The target is dynein light chain from Digenea.

Target sequence: MTLNRAVVENYDMPNEMQEDAVRMAIDAVQRYSVPKDIAAHLKREFDKKYEPAWHCVVGREFGSCVMHESERFIYFYLDGKAFMLYRCGQ

Starting binder sequence: EITVEKRVSKSGGRKRTEYTLRQDDIEITVPVYEDADDEDEDEEEVIRLLLFLYRLFLEYSRRQ

Modelled complex:
């Protein structure tokens, strides 16, 4: 499987953390094909590295409105797959 | 040959600048929301992120 396009659509997140989000998302899509499993992998890896509680949504097209902690939100595409990853402890 | 394109637009009354790296079949876009006062510093950080993501795509695409 090859990936050709990445688009960061919206973020409130430090650069190093954005790098991790995209890297772990690429790893997840190479390991899993079901969106639920991709999201679970990404959420688990971020919980381990950056402390719980992270939430992740993976799909083709969706609207969203969420509360997130400052500097703990990213929404990006890898090819036609959208990823929303954010932390909210309350 | 690596090219980085800059596209400026407005989003919610704020300047939104998109930087797009294109090389081979890979295309990466990252936005910046800012007033236009620290453009050089922000550009360097965005280009680093674009190059990092480009290398990442190359690594995963070229594994045999």
């Amino acid at each position: 499987m090859t990936l050709n396009r990445a688009v960061v659509e919206n973020y409130d997140m430090p650069n190093e953390m954005q790098e991790d989000a995209v890297r772990m998302a690429i790893d997840a899509v190479q390991r899993y094909s079901v969106p639920k499993d991709i999201a679970a992998h990404l959420k688990r890896e971020f919980d381990k590295k950056y402390e719980p509680a992270w939430h992740c949504v993976v799909g083709r097209e969706f609207g969203s409105c969420v509360m997130h902690e400052s500097e703990r939100f990213i929404y990006f595409y890898l090819d036609g797959k959208a990823f929303m990853l954010y932390r909210c402890g309350q | 040959e690596i090219t980085v394109e800059k596209r400026v637009s407005k989003s919610g009354g704020r300047k939104r600048t998109e930087y797009t790296l294109r090389q081979d079949d890979i295309e990466i876009t990252v936005p910046v929301y800012e007033d236009a006062d620290d453009e050089d510093e922000d550009e360097e950080e965005v280009i680093r992120l674009l190059l990092f993501l480009y290398r990442l795509f190359l690594e995963y695409s070229r594994r045999q």

All structures and changes in binding described here are computed predictions, not measurements.

## Design 1: Y60F

In the starting binder, which is the first reference, helix residue Y60 rests against target I26 and Q30. Given Y60F, the model expects essentially unaltered binding. F60 keeps both contacts and adds target M1, T2 and L3, while binder Y33 gains a hydrogen bond to the backbone of target E9. The hydroxyl appears dispensable, but the reference stays as it is.

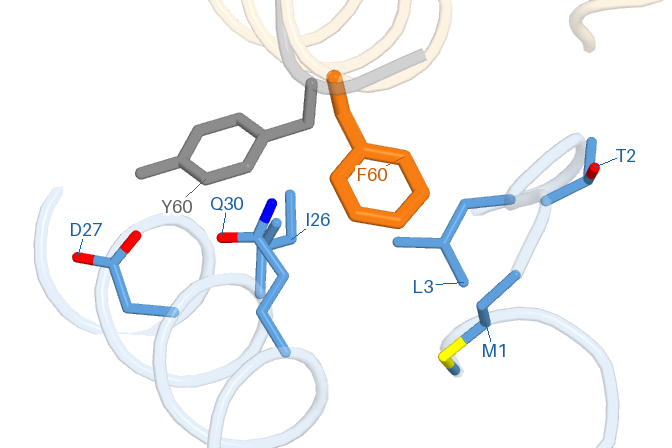
Y60F, with the old side chain in gray, the new one in orange, and target M1, T2, L3, I26, D27 and Q30 in blue. Dashes in these pictures mark polar contacts in a single prediction; the text goes by what most predictions agree on, which may be fewer bonds.

## Design 2: L53I

Binder L53, also in the helix, lies against target V22. In the L53I variant, predicted recognition of the target is better. I53 touches the same valine, so the contacts do not explain the gain, although branching closer to the backbone may fit this site more snugly. This design becomes the reference.

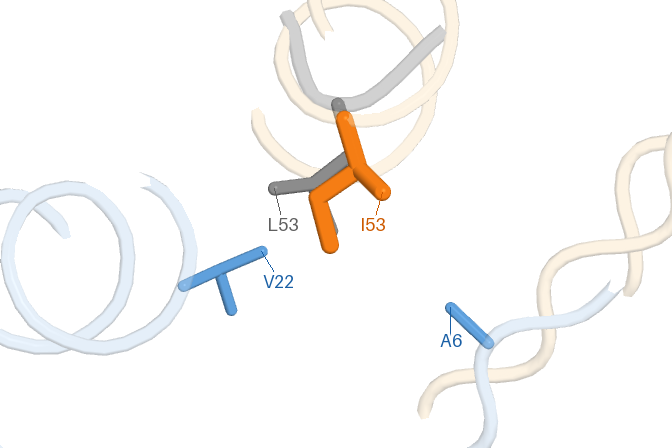
L53I beside target A6 and V22.

## Design 3: P31K

P31, in the binder's third strand, touches target V8 and Y11 and makes a backbone hydrogen bond to Y11. When P31K is applied, modelled binding strengthens greatly. K31 pairs its backbone with that of target V8 and lies along target E9, forming a salt bridge. Binder V32 gains contact with target Y11, while binder R16 and Y33 lose hydrogen bonds to target E9 and N10, respectively.

Proline lacks the amide hydrogen used in strand pairing, so lysine probably helps both by supplying that donor and by placing a positive charge beside an acid. The reference now carries L53I and P31K.

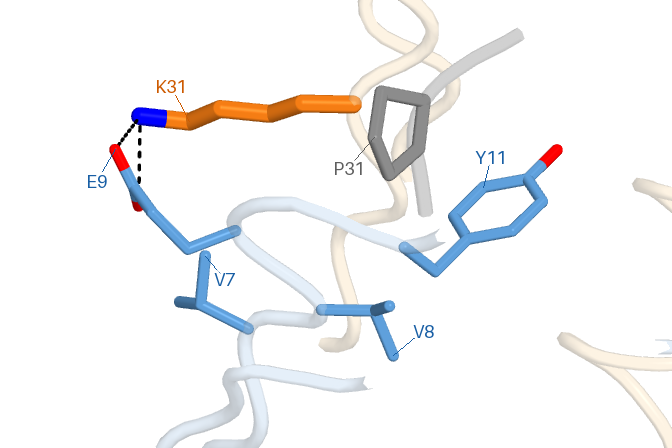
P31K with target V7, V8, E9 and Y11.

## Design 4: T29I

Binder T29 pairs its backbone with target A6 and V8 and leans on V7. The T29I variant, set against the reference, is predicted to be a roughly equivalent binder. Isoleucine preserves all these contacts, suggesting that the backbone does most of the work here. The substitution is not kept.

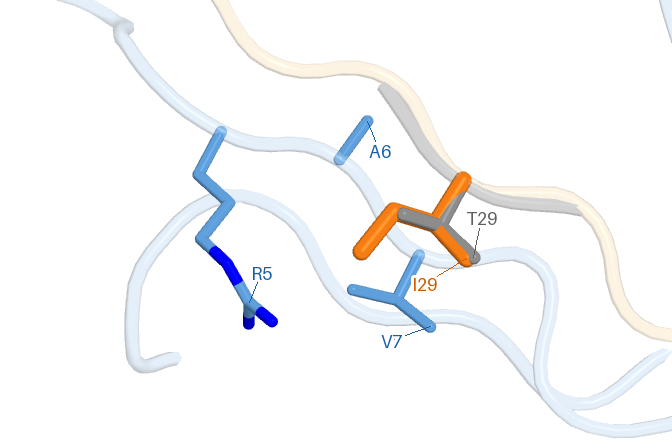
T29I near target R5, A6 and V7.

## Design 5: V30A

The next residue in the binder strand, V30, sits against target V8. Given V30A, the model expects sharply diminished binding. Alanine hardly reaches V8, and binder V32 loses its contact with target Y11. Removing two methyl groups probably leaves a gap in the hydrophobic packing. V30 stays.

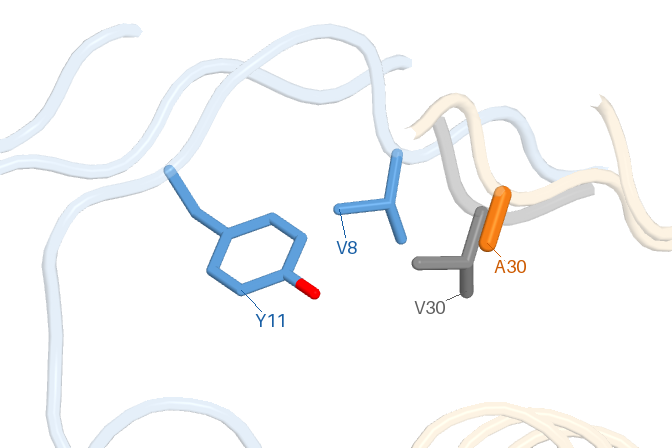
V30A with target V8 and Y11.

## Design 6: I53L

Binder I53 contacts target V22, and I53L restores the starting leucine. In this variant, predicted recognition is poorer. Leucine still meets V22, and binder E27 gains packing against target R5, so no lost contact explains the decline. The result agrees with design 2: isoleucine is preferred with either proline or lysine at binder position 31, and it is retained.

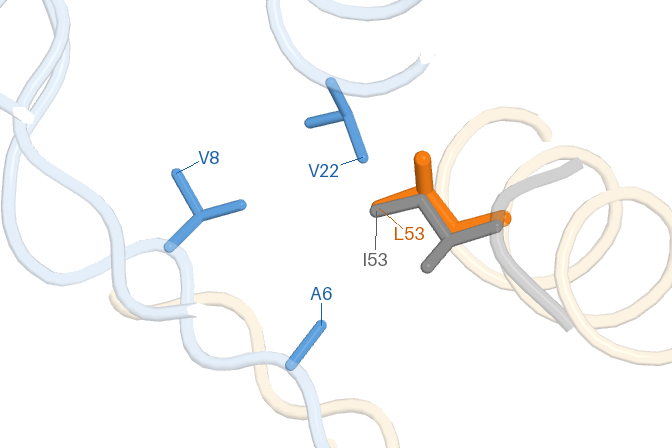
I53L among target A6, V8 and V22.

## Design 7: Y60F

Binder Y60 still touches target I26 and Q30 in the current reference. When Y60F is applied in this background, binding is expected to persist about unchanged. Phenylalanine again adds target M1, T2 and L3, but chain ends are often mobile and may offer little stable packing. Y60 remains.

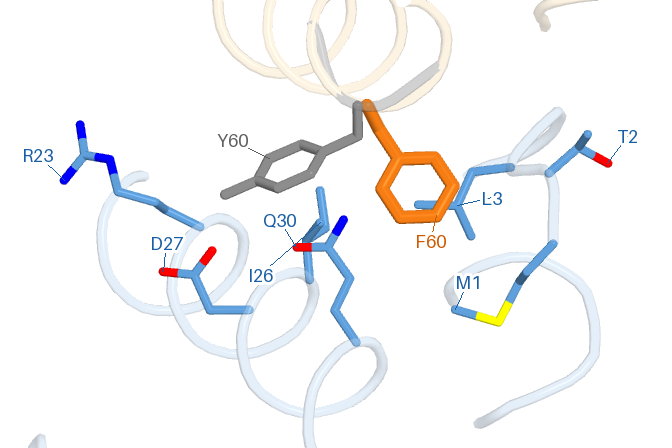
Y60F with target M1, T2, L3, R23, I26, D27 and Q30.

## Design 8: D25Y

D25, in a binder loop, makes a backbone hydrogen bond to target N4. The D25Y variant is predicted to be a weaker binder than the reference. Tyrosine only grazes N4, although binder Y33 gains contact with target N10. Aspartate often suits tight turns, and a bulky ring may shift the loop out of hydrogen-bonding position. D25 is kept.

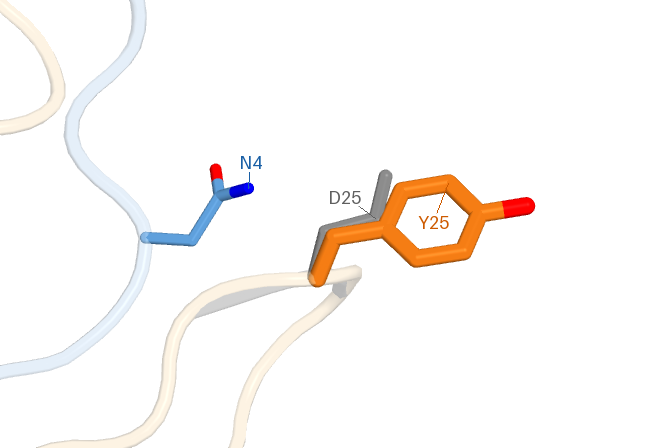
D25Y beside target N4.

## Design 9: F57M

From the binder helix, F57 reaches target L3, N4, R5, A6, I26 and L78. Given F57M, the model expects much the same binding. Methionine holds the first four contacts but loses target I26 and L78. A flexible nonpolar chain seems an adequate replacement for the ring, and the reference is unchanged.

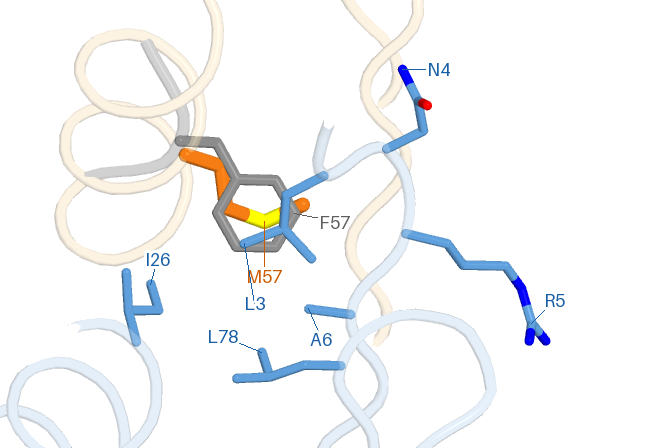
F57M with target L3, N4, R5, A6, I26 and L78.

## Design 10: F57Y

F57Y adds a hydroxyl to the binder ring that occupies this same patch. In the variant, computed recognition of the target is poorer. Tyrosine keeps the ring's contacts and hydrogen-bonds to the backbone of target R5. Elsewhere, binder Y33 gains contact with target N10, and binder L56 parts from target V22. Burying a polar group may cost more than the new bond returns, so F57 stays.

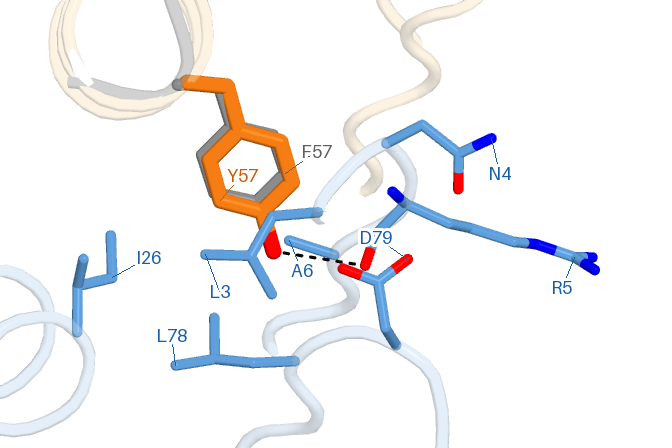
F57Y with target L3, N4, R5, A6, I26, L78 and D79.

## Design 11: I53F

I53F places an aromatic ring where binder I53 meets target V22. When it is applied, binding is predicted to weaken. Phenylalanine touches target Q18 as well as V22, but it may be too bulky to sit comfortably between the binder and target helices. The reference keeps I53.

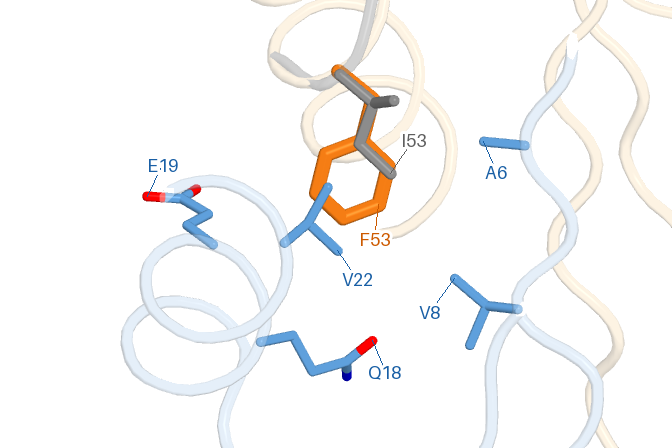
I53F among target A6, V8, Q18, E19 and V22.

## Design 12: F57L

F57L shortens the binder side chain that spans target L3 through A6, I26 and L78. Set against the reference, the variant is modelled as a comparable binder. Leucine retains only target R5, and binder D25 loses its hydrogen bond to target N4. The contacts do not explain this tolerance, though leucine, like methionine, keeps the site nonpolar. It is not adopted.

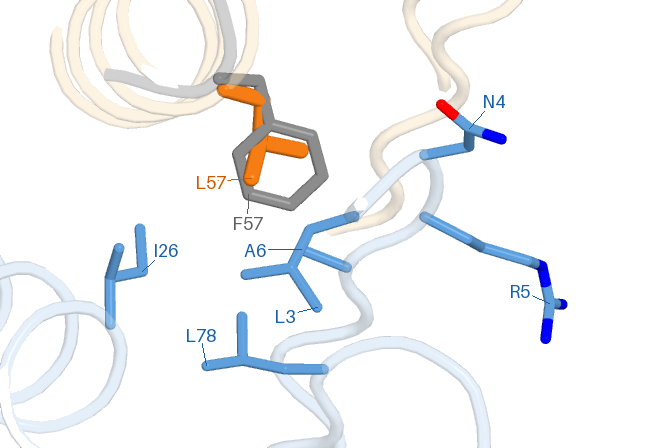
F57L with target L3, N4, R5, A6, I26 and L78.

## Design 13: T29L

Binder T29 lies against target V7, its backbone bonded to A6 and V8. Given T29L, the model expects little change in binding. Leucine maintains these interactions, and binder E27 adds packing against target R5. Neither threonine's hydroxyl nor its branching next to the backbone appears necessary. T29 remains in the reference.

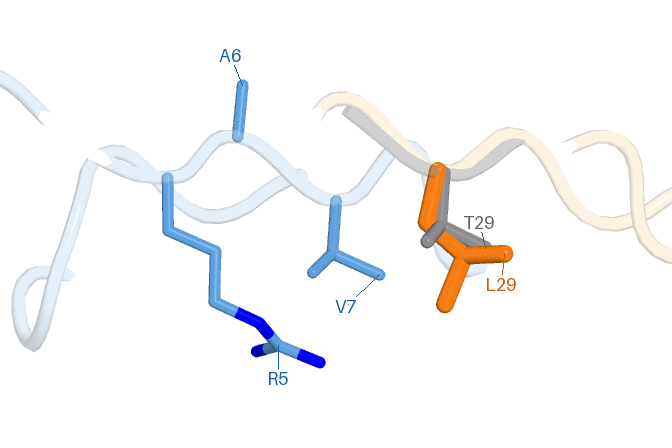
T29L near target R5, A6 and V7.

## Design 14: F52K

F52, in the binder helix, rests on target E19. In the F52K variant, predicted recognition is intact, at about the reference level. Lysine stays against E19 and forms salt bridges with target E16 and E19, while binder L56 loses contact with target I26. Exposed salt bridges compete with water, and any gain may be offset by the lost packing. The substitution is not carried forward.

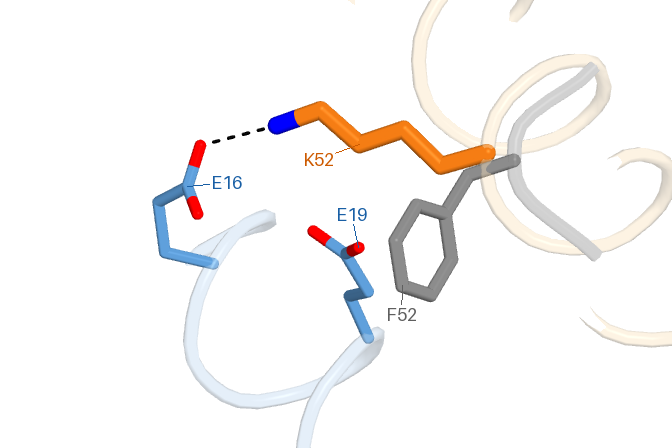
F52K with target E16 and E19.

## Design 15: I26Q

The binder's own I26, in the third strand, only brushes target L3 and N4. When I26Q is applied, binding is expected to weaken severely. The model cannot place the variant on the target reliably, so its contacts are unknown. Isoleucine may support the binder's fold, holding the strand in a way that polar glutamine cannot. It stays.

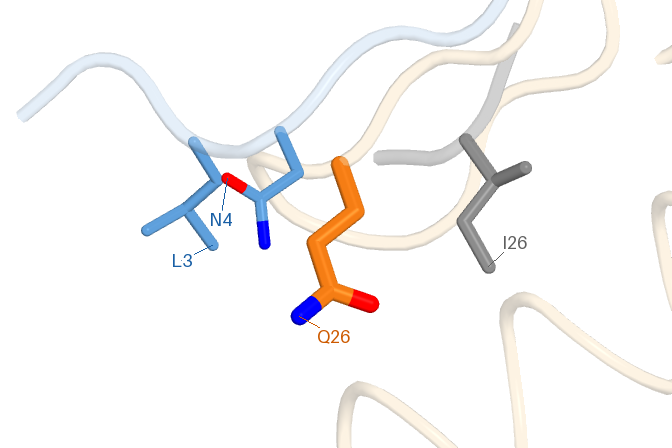
Binder I26Q beside target L3 and N4.

## Design 16: K31H

Binder K31 pairs with the backbone of target V8 and forms a salt bridge with target E9. Compared with the reference, the K31H variant is a weaker binder in the prediction. Histidine keeps the pairing and still lies along E9, but offers a hydrogen bond in place of the salt bridge. Since histidine is mostly uncharged at neutral pH, this suggests that lysine's charge matters. K31 is retained.

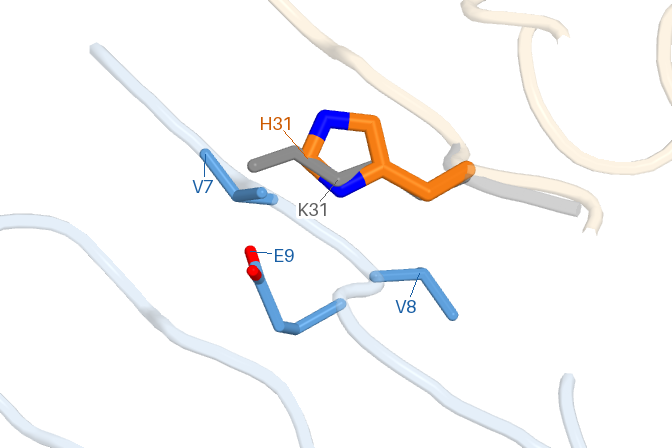
K31H with target V7, V8 and E9.

## Design 17: I28P

Binder I28 touches target A6 and sits between E27 and T29, the binder residues whose backbones pair with that alanine. Given I28P, the model expects greatly diminished binding. No trustworthy arrangement of the complex emerges. Proline restricts the backbone and removes an amide hydrogen, which probably distorts the pairing strand. The reference keeps I28.

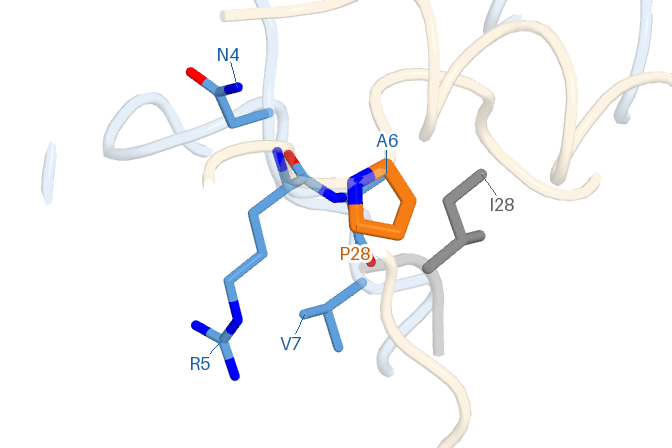
I28P, laid onto the reference's pose, with target N4, R5, A6 and V7.

## What the predictions favor

The best binder is design 3, which carries L53I and P31K. Its interface is modelled with confidence, and it is predicted to bind far better than the starting binder.

Final sequence: EITVEKRVSKSGGRKRTEYTLRQDDIEITVKVYEDADDEDEDEEEVIRLLLFIYRLFLEYSRRQ

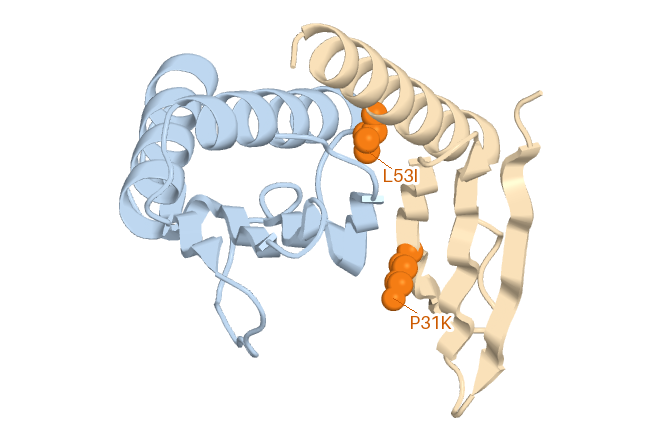
The final complex, with the target in pale blue, the binder in pale orange, and the substituted side chains I53 and K31 as orange spheres.

The predictions favor a binder strand that pairs with target N4, A6 and V8 through the backbones of binder positions 27, 29 and 31. Lysine is the best residue tried at 31, where it offers both an amide hydrogen and a positive charge for target E9. Binder position 30 favors valine's bulk against target V8, whereas 29 accepts threonine, isoleucine or leucine. Binder D25, I26 and I28 are worth preserving, probably because they shape the strand and its approach.

In the binder helix, position 53 favors isoleucine over leucine or phenylalanine against target V22, and position 57 suits nonpolar phenylalanine, methionine or leucine. Lysine at 52 and phenylalanine at 60 add contacts without a clear predicted benefit. The binder residues to avoid, on these predictions, are proline in the pairing strand, alanine at 30, glutamine at 26, and tyrosine at 25 or 57.